# A nanobody against a Spirochaetota anti-sigma factor antagonist

The nanobody covered a surface near the C-terminus of its target, an anti-sigma factor antagonist from Spirochaetota. There, helices and loops offered aromatic rings, exposed backbone and scattered charges.

Target sequence: MNYQIELIRTGGVISKDAPYQPFVYKLLLGGNFVMEISEDFTHLLTTFIKGGVRKLILDLAELKYIDSTGIGILINLTKLMRAQGGDMVMYNVTPKITEVFSLVKLHDFIQIFKSEKQAFEYLSTLTK

Starting nanobody: QVQLVESGGGLVQAGGSLRLSCTASGRTSSIRVVAWFRQAPGKERDRVSAIFLSDGSTWYHDSVKGRFTISRDNAKNTVYLQMNSLKPEDTAVYYCAAVSFDPETFETNLAYWGQGTQVTVSS

This is the structural model for those sequences.
């Protein structure tokens, strides 16, 4: 699995108490999201969320496969984001990944947007 | 398509209470998040509270935390905002908004908005 983090833009004032809170981040996921490599990803994102990241877009265009461990991690990270007043959303879900998400109804819990712009618009409404 | 109607606004004395209702019609099973916004004259629309319908988790703006409570009644397709200990600075038009999932496109659609309900808090 590979991933790349990108700052999209800010919609607010930078605060000393929450320096990352006004920013929206995009995380590009590629390859296979499975148990073997999920520990590094979980550690990375948990560290970002505890550090103040509140608004995250997952770009799934390059994602080839995800198993139940990967899905569980997405659910837990989303819960952590929401507990901090933010959210994690997705876009670019391929037909193959759609089939997996539909089977477990992940889309009832994590929102999937048509475009990066719509994901950003949604996330911009969640916090000040 | 989803339609939202707010009600419960009015004039109230400082320290008083109001309960706003946001009633949904249409494809209500597709709704995923409902949020309350408010807009005072000459100001931008700010998010006040939200509820995530998948697990019932909630969010509150710091200015209303401890005073406002968001809740839902799925049988009535209604989300409530209970507003207690009201202050003059809570005076605004209150709007509810929702995002809904479209199973045909496998995408969440942004923002259905209600018409708004006026809340006025006198000192």
């Amino acid at each position: 699995m590979n991933y790349q983090i990108e700052l999209i833009r800010t919609g607010g004032v930078i605060s000393k108490d929450a320096p990352y809170q006004p920013f929206v981040y995009k995380l590009l996921l590629g390859g296979n999201f499975v148990m073997e490599i999920s520990e590094d990803f979980t550690h990375l994102l948990t560290t970002f969320i505890k550090g103040g990241v509140r608004k995250l877009i997952l770009d799934l265009a390059e994602l080839k496969y995800i198993d139940s461990t990967g899905i569980g991690i997405l659910i837990n990270l989303t819960k952590l984001m929401r507990a901090q007043g933010g959210d994690m959303v997705m876009y670019n879900v391929t037909p193959k990944i759609t089939e997996v998400f539909s089977l477990v109804k992940l889309h009832d819990f994590i929102q999937i947007f048509k475009s990066e712009k719509q994901a950003f618009e949604y996330l911009s409404t969640l916090t000040k | 398509q989803v339609q939202l109607v707010e009600s419960g606004g009015g004039l109230v004395q400082a320290g008083g209470s109001l309960r706003l209702s946001c009633t949904a019609s249409g494809r209500t099973s597709s709704i995923r998040v409902v949020a309350w916004f408010r807009q005072a004259p000459g100001k931008e629309r700010d998010r006040v509270s939200a509820i995530f319908l998948s697990d019932g988790s909630t969010w509150y703006h710091d200015s209303v935390k401890g005073r406002f409570t968001i809740s839902r009644d799925n049988a009535k397709n209604t989300v409530y905002l209970q507003m207690n200990s009201l202050k003059p600075e809570d005076t605004a038009v209150y709007y509810c908004a929702a995002v809904s999932f479209d199973p045909e496109t496998f995408e969440t659609n942004l923002a259905y908005w209600g018409q708004g309900t006026q809340v006025t808090v006198s000192s």

All structures and reported effects on binding came from computation, not experiment. Numbering runs sequentially along each chain rather than following an antibody scheme. Each variant carried the binder swaps named in its heading and was compared with the baseline, the best design up to that point.

## Serine 57 to threonine, threonine 108 to isoleucine, leucine 110 to isoleucine

In the binder's CDR3, Thr108 hydrogen-bonded to target Gln111 and the Ile112 backbone, while Leu110 lay against target Phe113, Gln118, Glu121 and Tyr122. Ser57, in CDR2, had no lasting contact.

The modelled interface deteriorated sharply, leaving no reliable pose. Isoleucine lacks threonine's hydroxyl, so lost hydrogen bonding was one plausible cause.

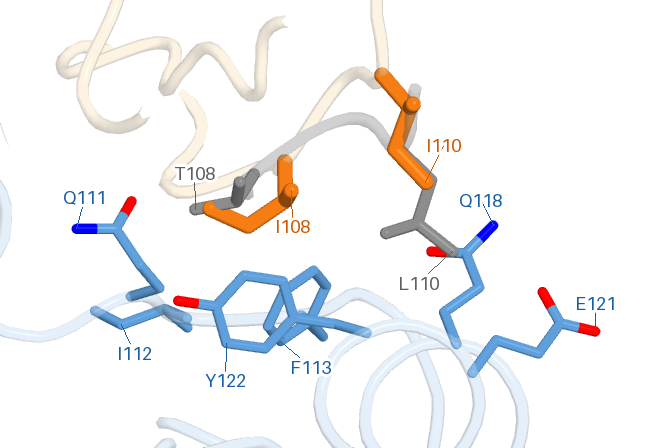
Threonine 108 and leucine 110 to isoleucine, overlaid on the baseline pose near target Gln111, Ile112 and Tyr122, with old side chains gray, new ones orange and target residues blue. Each close-up shows one of several predicted models, with close polar atoms joined by dashes; some don't hold up in repeat predictions, and the text doesn't count them.

## Valine 33 to histidine, phenylalanine 52 to arginine, leucine 110 to phenylalanine

Val33, in CDR1, only grazed target Gln111 and Tyr122. Phe52, in CDR2, rested on target Arg82, and Leu110 met target Phe113 and Tyr122.

This variant was a far poorer predicted binder and could not be placed with confidence. An aromatic ring suits an arginine neighbour, whereas a second arginine may have been repelled.

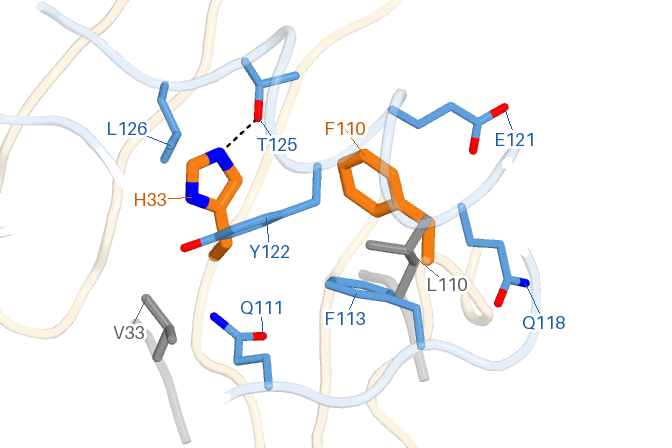
Leucine 110 to phenylalanine and valine 33 to histidine, with target Gln111, Phe113 and Tyr122.

## Arginine 32 to glutamine, phenylalanine 101 to leucine, phenylalanine 106 to serine

Arg32, in CDR1, formed a salt bridge with target Asp108. The binder's Phe101 touched target His107, and its Phe106 nestled among target Thr98, Phe101, His107 and Ile112.

The predicted effect was strongly negative, and the pose became uncertain. Removing a charge and both CDR3 rings probably stripped away too much at once.

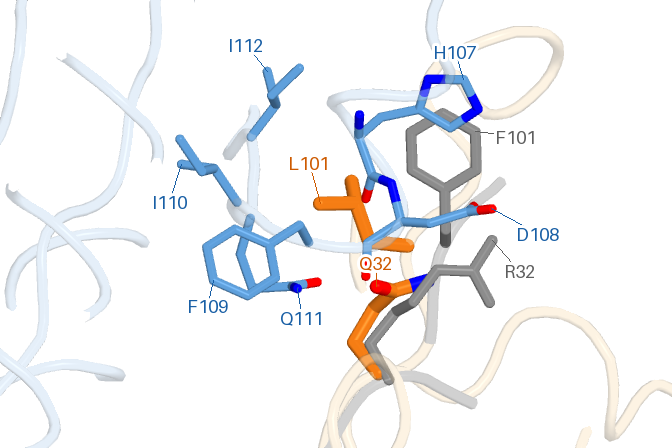
Arginine 32 to glutamine and phenylalanine 101 to leucine, overlaid on the baseline pose near target His107 and Asp108.

## Arginine 32 to lysine, phenylalanine 52 to arginine, threonine 108 to leucine

The original residues engaged target Asp108, Arg82 and the Gln111–Phe113 stretch, respectively.

Together the swaps were predicted to diminish binding greatly, and no dependable complex emerged. Lysine preserved the charge at 32, making the lost ring and hydroxyl the likelier culprits.

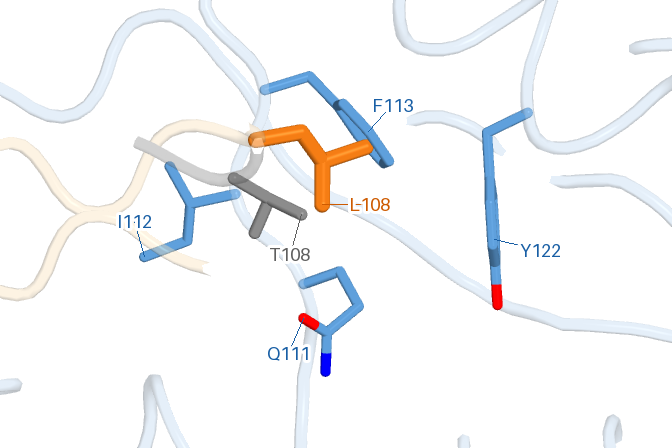
Threonine 108 to leucine, overlaid on the baseline pose near target Gln111, Ile112 and Phe113.

## Phenylalanine 52 to leucine, phenylalanine 101 to proline, threonine 108 to valine

The binder's two rings lay against target Arg82 and His107, while Thr108 bonded to the target's Ile112 backbone.

A much poorer predicted binder resulted, without a settled orientation. Valine mimics threonine's shape but not its polarity, and proline may also have distorted CDR3.

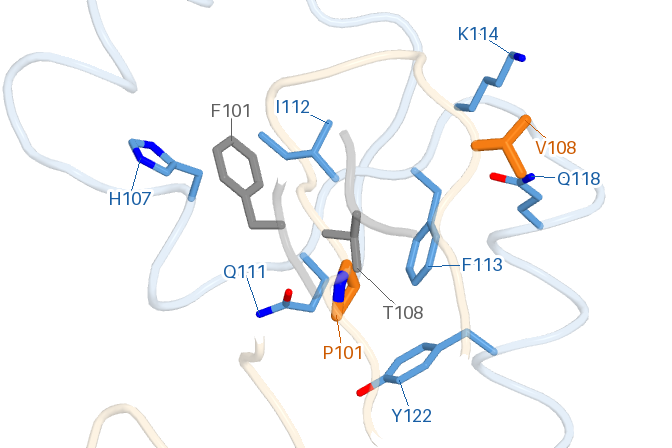
Threonine 108 to valine and phenylalanine 101 to proline, overlaid on the baseline pose near target His107 and Ile112.

## Phenylalanine 106 to isoleucine, threonine 108 to isoleucine, leucine 110 to phenylalanine

These alternating CDR3 residues spanned the target from Phe101 through Ile112 to Tyr122.

The swaps were expected to hurt badly, and the model found no convincing pose. All the new side chains were hydrophobic, suggesting that greasiness could not replace shape and hydrogen bonding.

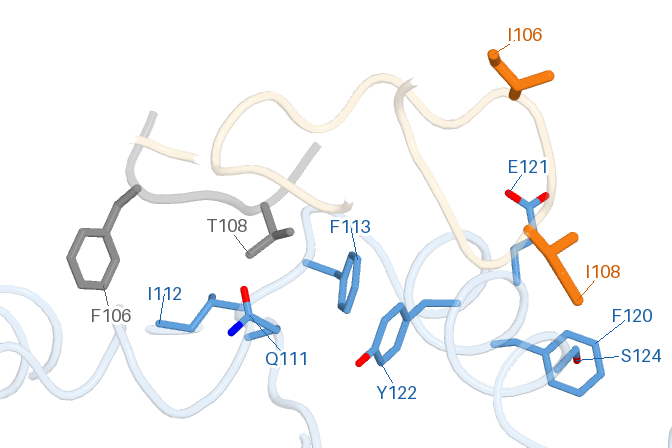
Threonine 108 and phenylalanine 106 to isoleucine, overlaid on the baseline pose near target Ile112 and Phe113.

## Threonine 58 to alanine, phenylalanine 106 to tyrosine, leucine 110 to phenylalanine

Thr58, in CDR2, made no persistent contact. Phe106 occupied the patch around target Phe101 and Ile112, and Leu110 adjoined target Tyr122.

The modelled interface deteriorated severely, with no trustworthy placement. The patch may have had little tolerance for tyrosine's hydroxyl, although that swap was not isolated.

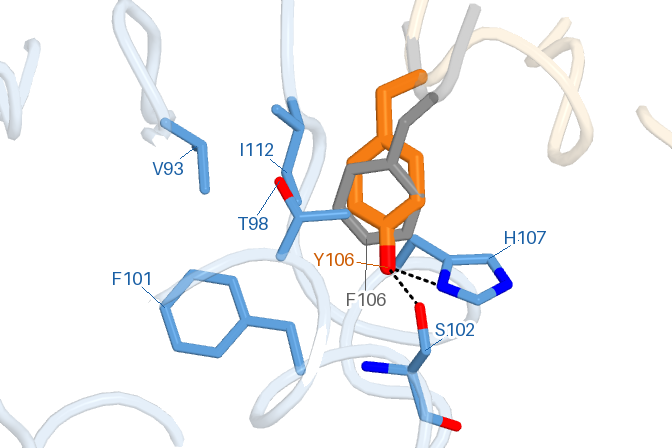
Phenylalanine 106 to tyrosine, with target Thr98, Phe101, His107 and Ile112.

## Phenylalanine 106 to leucine, glutamate 107 to arginine, threonine 108 to isoleucine

Glu107 leaned on target Lys114, flanked by Phe106 and Thr108, which both contacted target Ile112.

The predicted effect was heavily negative, and the binding geometry was unresolved. Besides losing a ring and a hydroxyl, the variant placed a positive charge near the target's lysine, which was probably unfavorable.

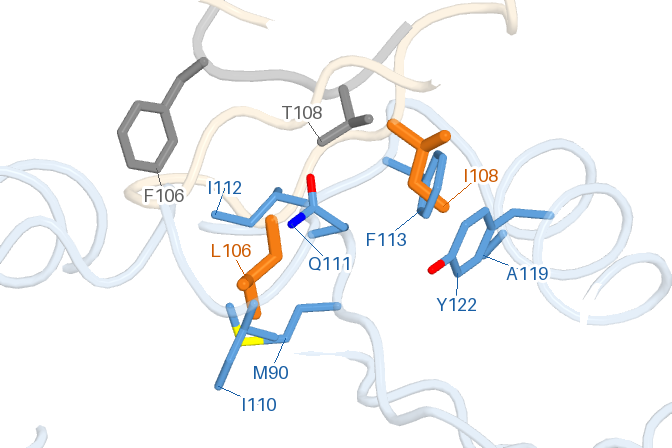
Threonine 108 to isoleucine and phenylalanine 106 to leucine, overlaid on the baseline pose near target Gln111, Ile112 and Phe113.

## Valine 33 to histidine, asparagine 109 to aspartate, leucine 110 to phenylalanine

Val33 brushed target Gln111 and Tyr122, Asn109 had no regular partner, and Leu110 touched target Phe113, Gln118, Glu121 and Tyr122.

The modelled interface improved, and all three swaps entered the baseline. His33 hydrogen-bonded to target Gln111 and pressed against Tyr122, while Phe110 settled on target Tyr122 and Thr125. Asp109 remained unengaged, and Arg32 lost its contact with target Gln111.

Rings around the target's tyrosine plausibly fitted better than the aliphatic side chains had. His33 and Phe110 had fared badly alongside Arg52, which cast suspicion on that arginine, though Asp109 also distinguished the two variants.

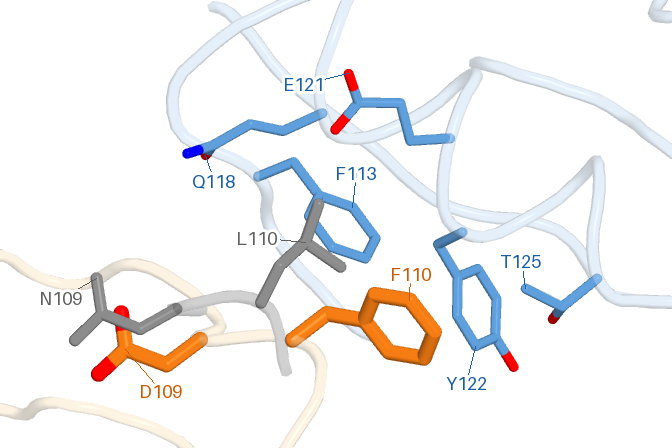
Leucine 110 to phenylalanine and asparagine 109 to aspartate, with target Phe113, Tyr122 and Thr125.

## Phenylalanine 52 to glutamate, valine 99 to threonine, glutamate 107 to aspartate

Phe52 covered target Arg82. In CDR3, Val99 touched target Tyr122, and Glu107 now reached target Phe113 as well as Lys114.

These swaps were predicted to diminish binding markedly and gave no credible pose. Glutamate might have paired with the target's arginine, but lost nonpolar packing perhaps mattered more.

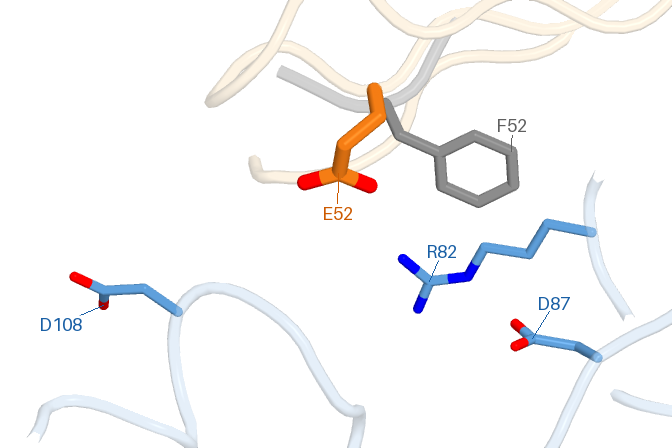
Phenylalanine 52 to glutamate, overlaid on the baseline pose near target Arg82, Asp87 and Asp108.

## Arginine 32 to glutamine, histidine 33 to methionine, phenylalanine 52 to threonine

Arg32 paired with target Asp108, His33 bonded to target Gln111, and Phe52 lay on target Arg82.

The variant was a far poorer predicted binder whose position remained in doubt. The loss of the salt bridge, hydrogen bond or ring could each have contributed.

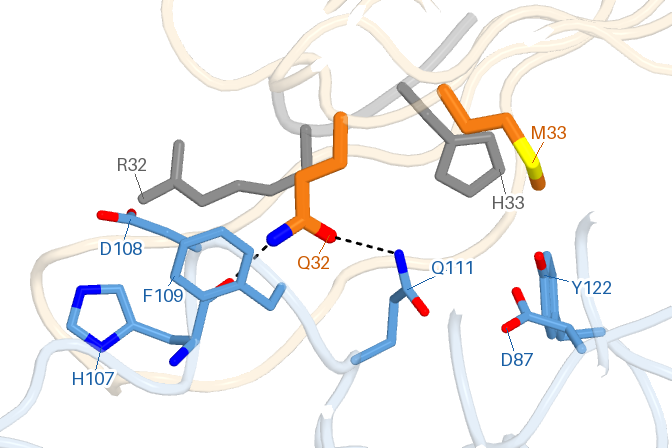
Arginine 32 to glutamine and histidine 33 to methionine, with target Asp108, Gln111 and Tyr122.

## Arginine 32 to tryptophan, serine 54 to threonine, glutamate 107 to tyrosine

Arg32 held the salt bridge to target Asp108, Ser54 in CDR2 touched target Phe109, and Glu107 met target Phe113 and Lys114.

The predicted effect was strongly negative, although a pose survived. Trp32 contacted target Arg82 and Gln111, Thr54 bonded to the target's Asp108 backbone, and Tyr107 spread across target Ile112, Phe113 and Lys114. These additions apparently could not offset losing the salt bridge and the contacts of binder residues 54 and 55 with target Phe109.

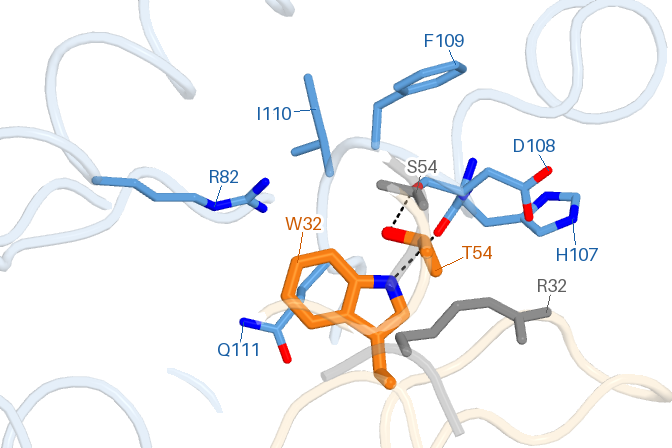
Arginine 32 to tryptophan and serine 54 to threonine, with target Arg82, Asp108 and Phe109.

## Phenylalanine 52 to histidine, aspartate 55 to glutamate, phenylalanine 106 to valine

Phe52 and Asp55 touched target Arg82 and Phe109, respectively, while Phe106 filled the patch around target Phe101.

The combination was expected to hurt considerably. His52 still met target Arg82, and Glu55 gained a salt bridge to it, but Val106 reached only target His107. Lost packing against target Thr98, Phe101 and Ile112 probably outweighed the new charge pair.

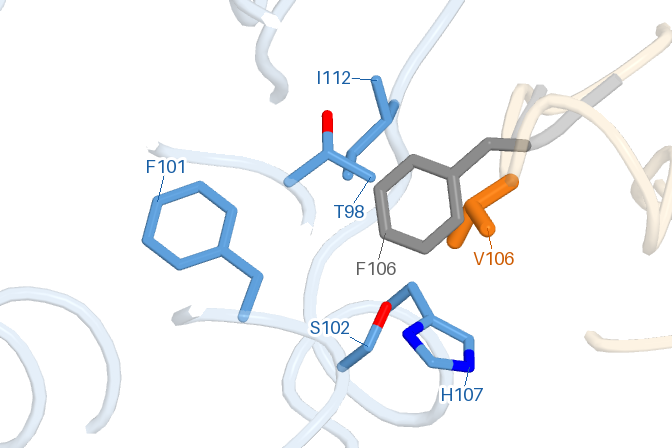
Phenylalanine 106 to valine, with target Thr98, Phe101, His107 and Ile112.

## Arginine 32 to lysine, glutamate 107 to tyrosine, phenylalanine 110 to tyrosine

Arg32 paired with target Asp108, Glu107 lay against target Phe113 and Lys114, and Phe110 rested on target Tyr122 and Thr125.

The swaps were predicted to boost binding, and this variant became the baseline. Lys32 kept the salt bridge, Tyr107 extended its packing to target Ile112, and Tyr110 added a hydrogen bond to target Thr125. Tyr107 had made the same contacts alongside Trp32, so the gain probably depended on adding interactions while preserving existing ones. No single swap could be credited.

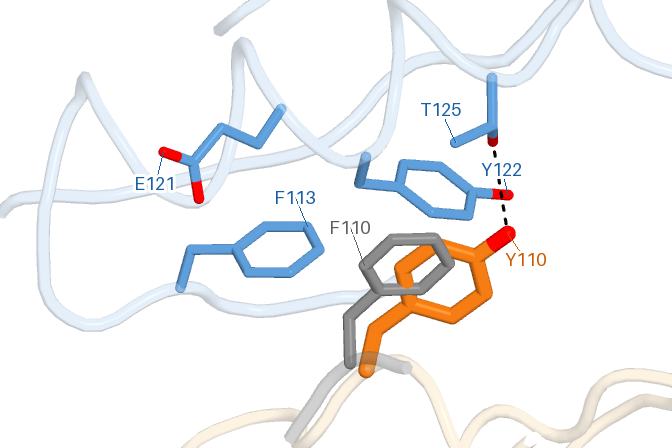
Phenylalanine 110 to tyrosine, with target Phe113, Tyr122 and Thr125.

## Lysine 32 to asparagine, phenylalanine 106 to tyrosine, tyrosine 107 to isoleucine

Lys32 paired with target Asp108, Phe106 now touched target Ser102 along with its earlier neighbours, and Tyr107 covered target Ile112 through Lys114.

The modelled interface deteriorated steeply and lost its defined pose. Neutralizing position 32 and altering Phe106 had both accompanied earlier setbacks, and the missing ring at 107 may have compounded them.

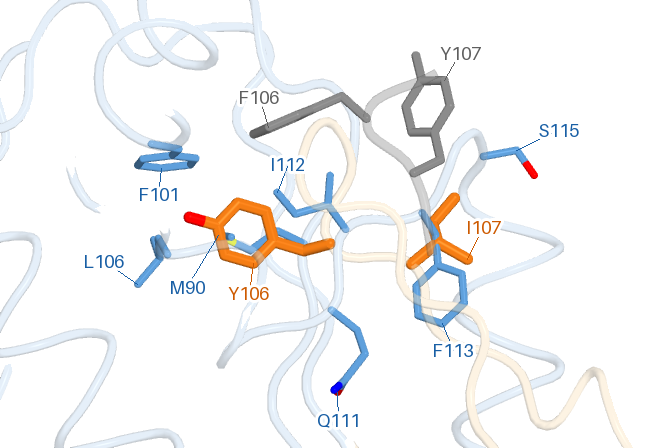
Phenylalanine 106 to tyrosine and tyrosine 107 to isoleucine, overlaid on the baseline pose near target Phe101, Ile112 and Phe113.

## What the predictions favored

The best design carried Lys32, His33, Tyr107, Asp109 and Tyr110. It was a far better predicted binder than the starting nanobody, with a confidently modelled interface.

Final nanobody: QVQLVESGGGLVQAGGSLRLSCTASGRTSSIKHVAWFRQAPGKERDRVSAIFLSDGSTWYHDSVKGRFTISRDNAKNTVYLQMNSLKPEDTAVYYCAAVSFDPETFYTDYAYWGQGTQVTVSS

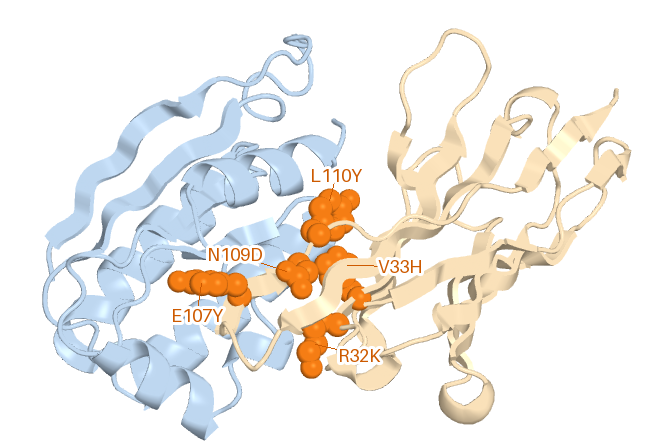
The final complex, with the target pale blue, the binder pale orange and side chains differing from the start as orange spheres.

The predictions favored a CDR3 laid along target Ile112–Lys114, with Thr108 hydrogen-bonding to the backbone, Phe106 in the patch around target Phe101, and Tyr107 covering the stretch itself. Around target Tyr122, they favored rings that could also hydrogen-bond: His33 to target Gln111 and Tyr110 to target Thr125. Elsewhere, they favored arginine or lysine at 32 opposite target Asp108, and phenylalanine at 52 against target Arg82.

The changes to avoid were neutral residues at 32, aliphatic replacements for Thr108, and the tested replacements for the binder's Phe52, Phe101 and Phe106. Every variant carrying one was a far poorer predicted binder, although swaps always came in groups, so their individual effects remained inferences.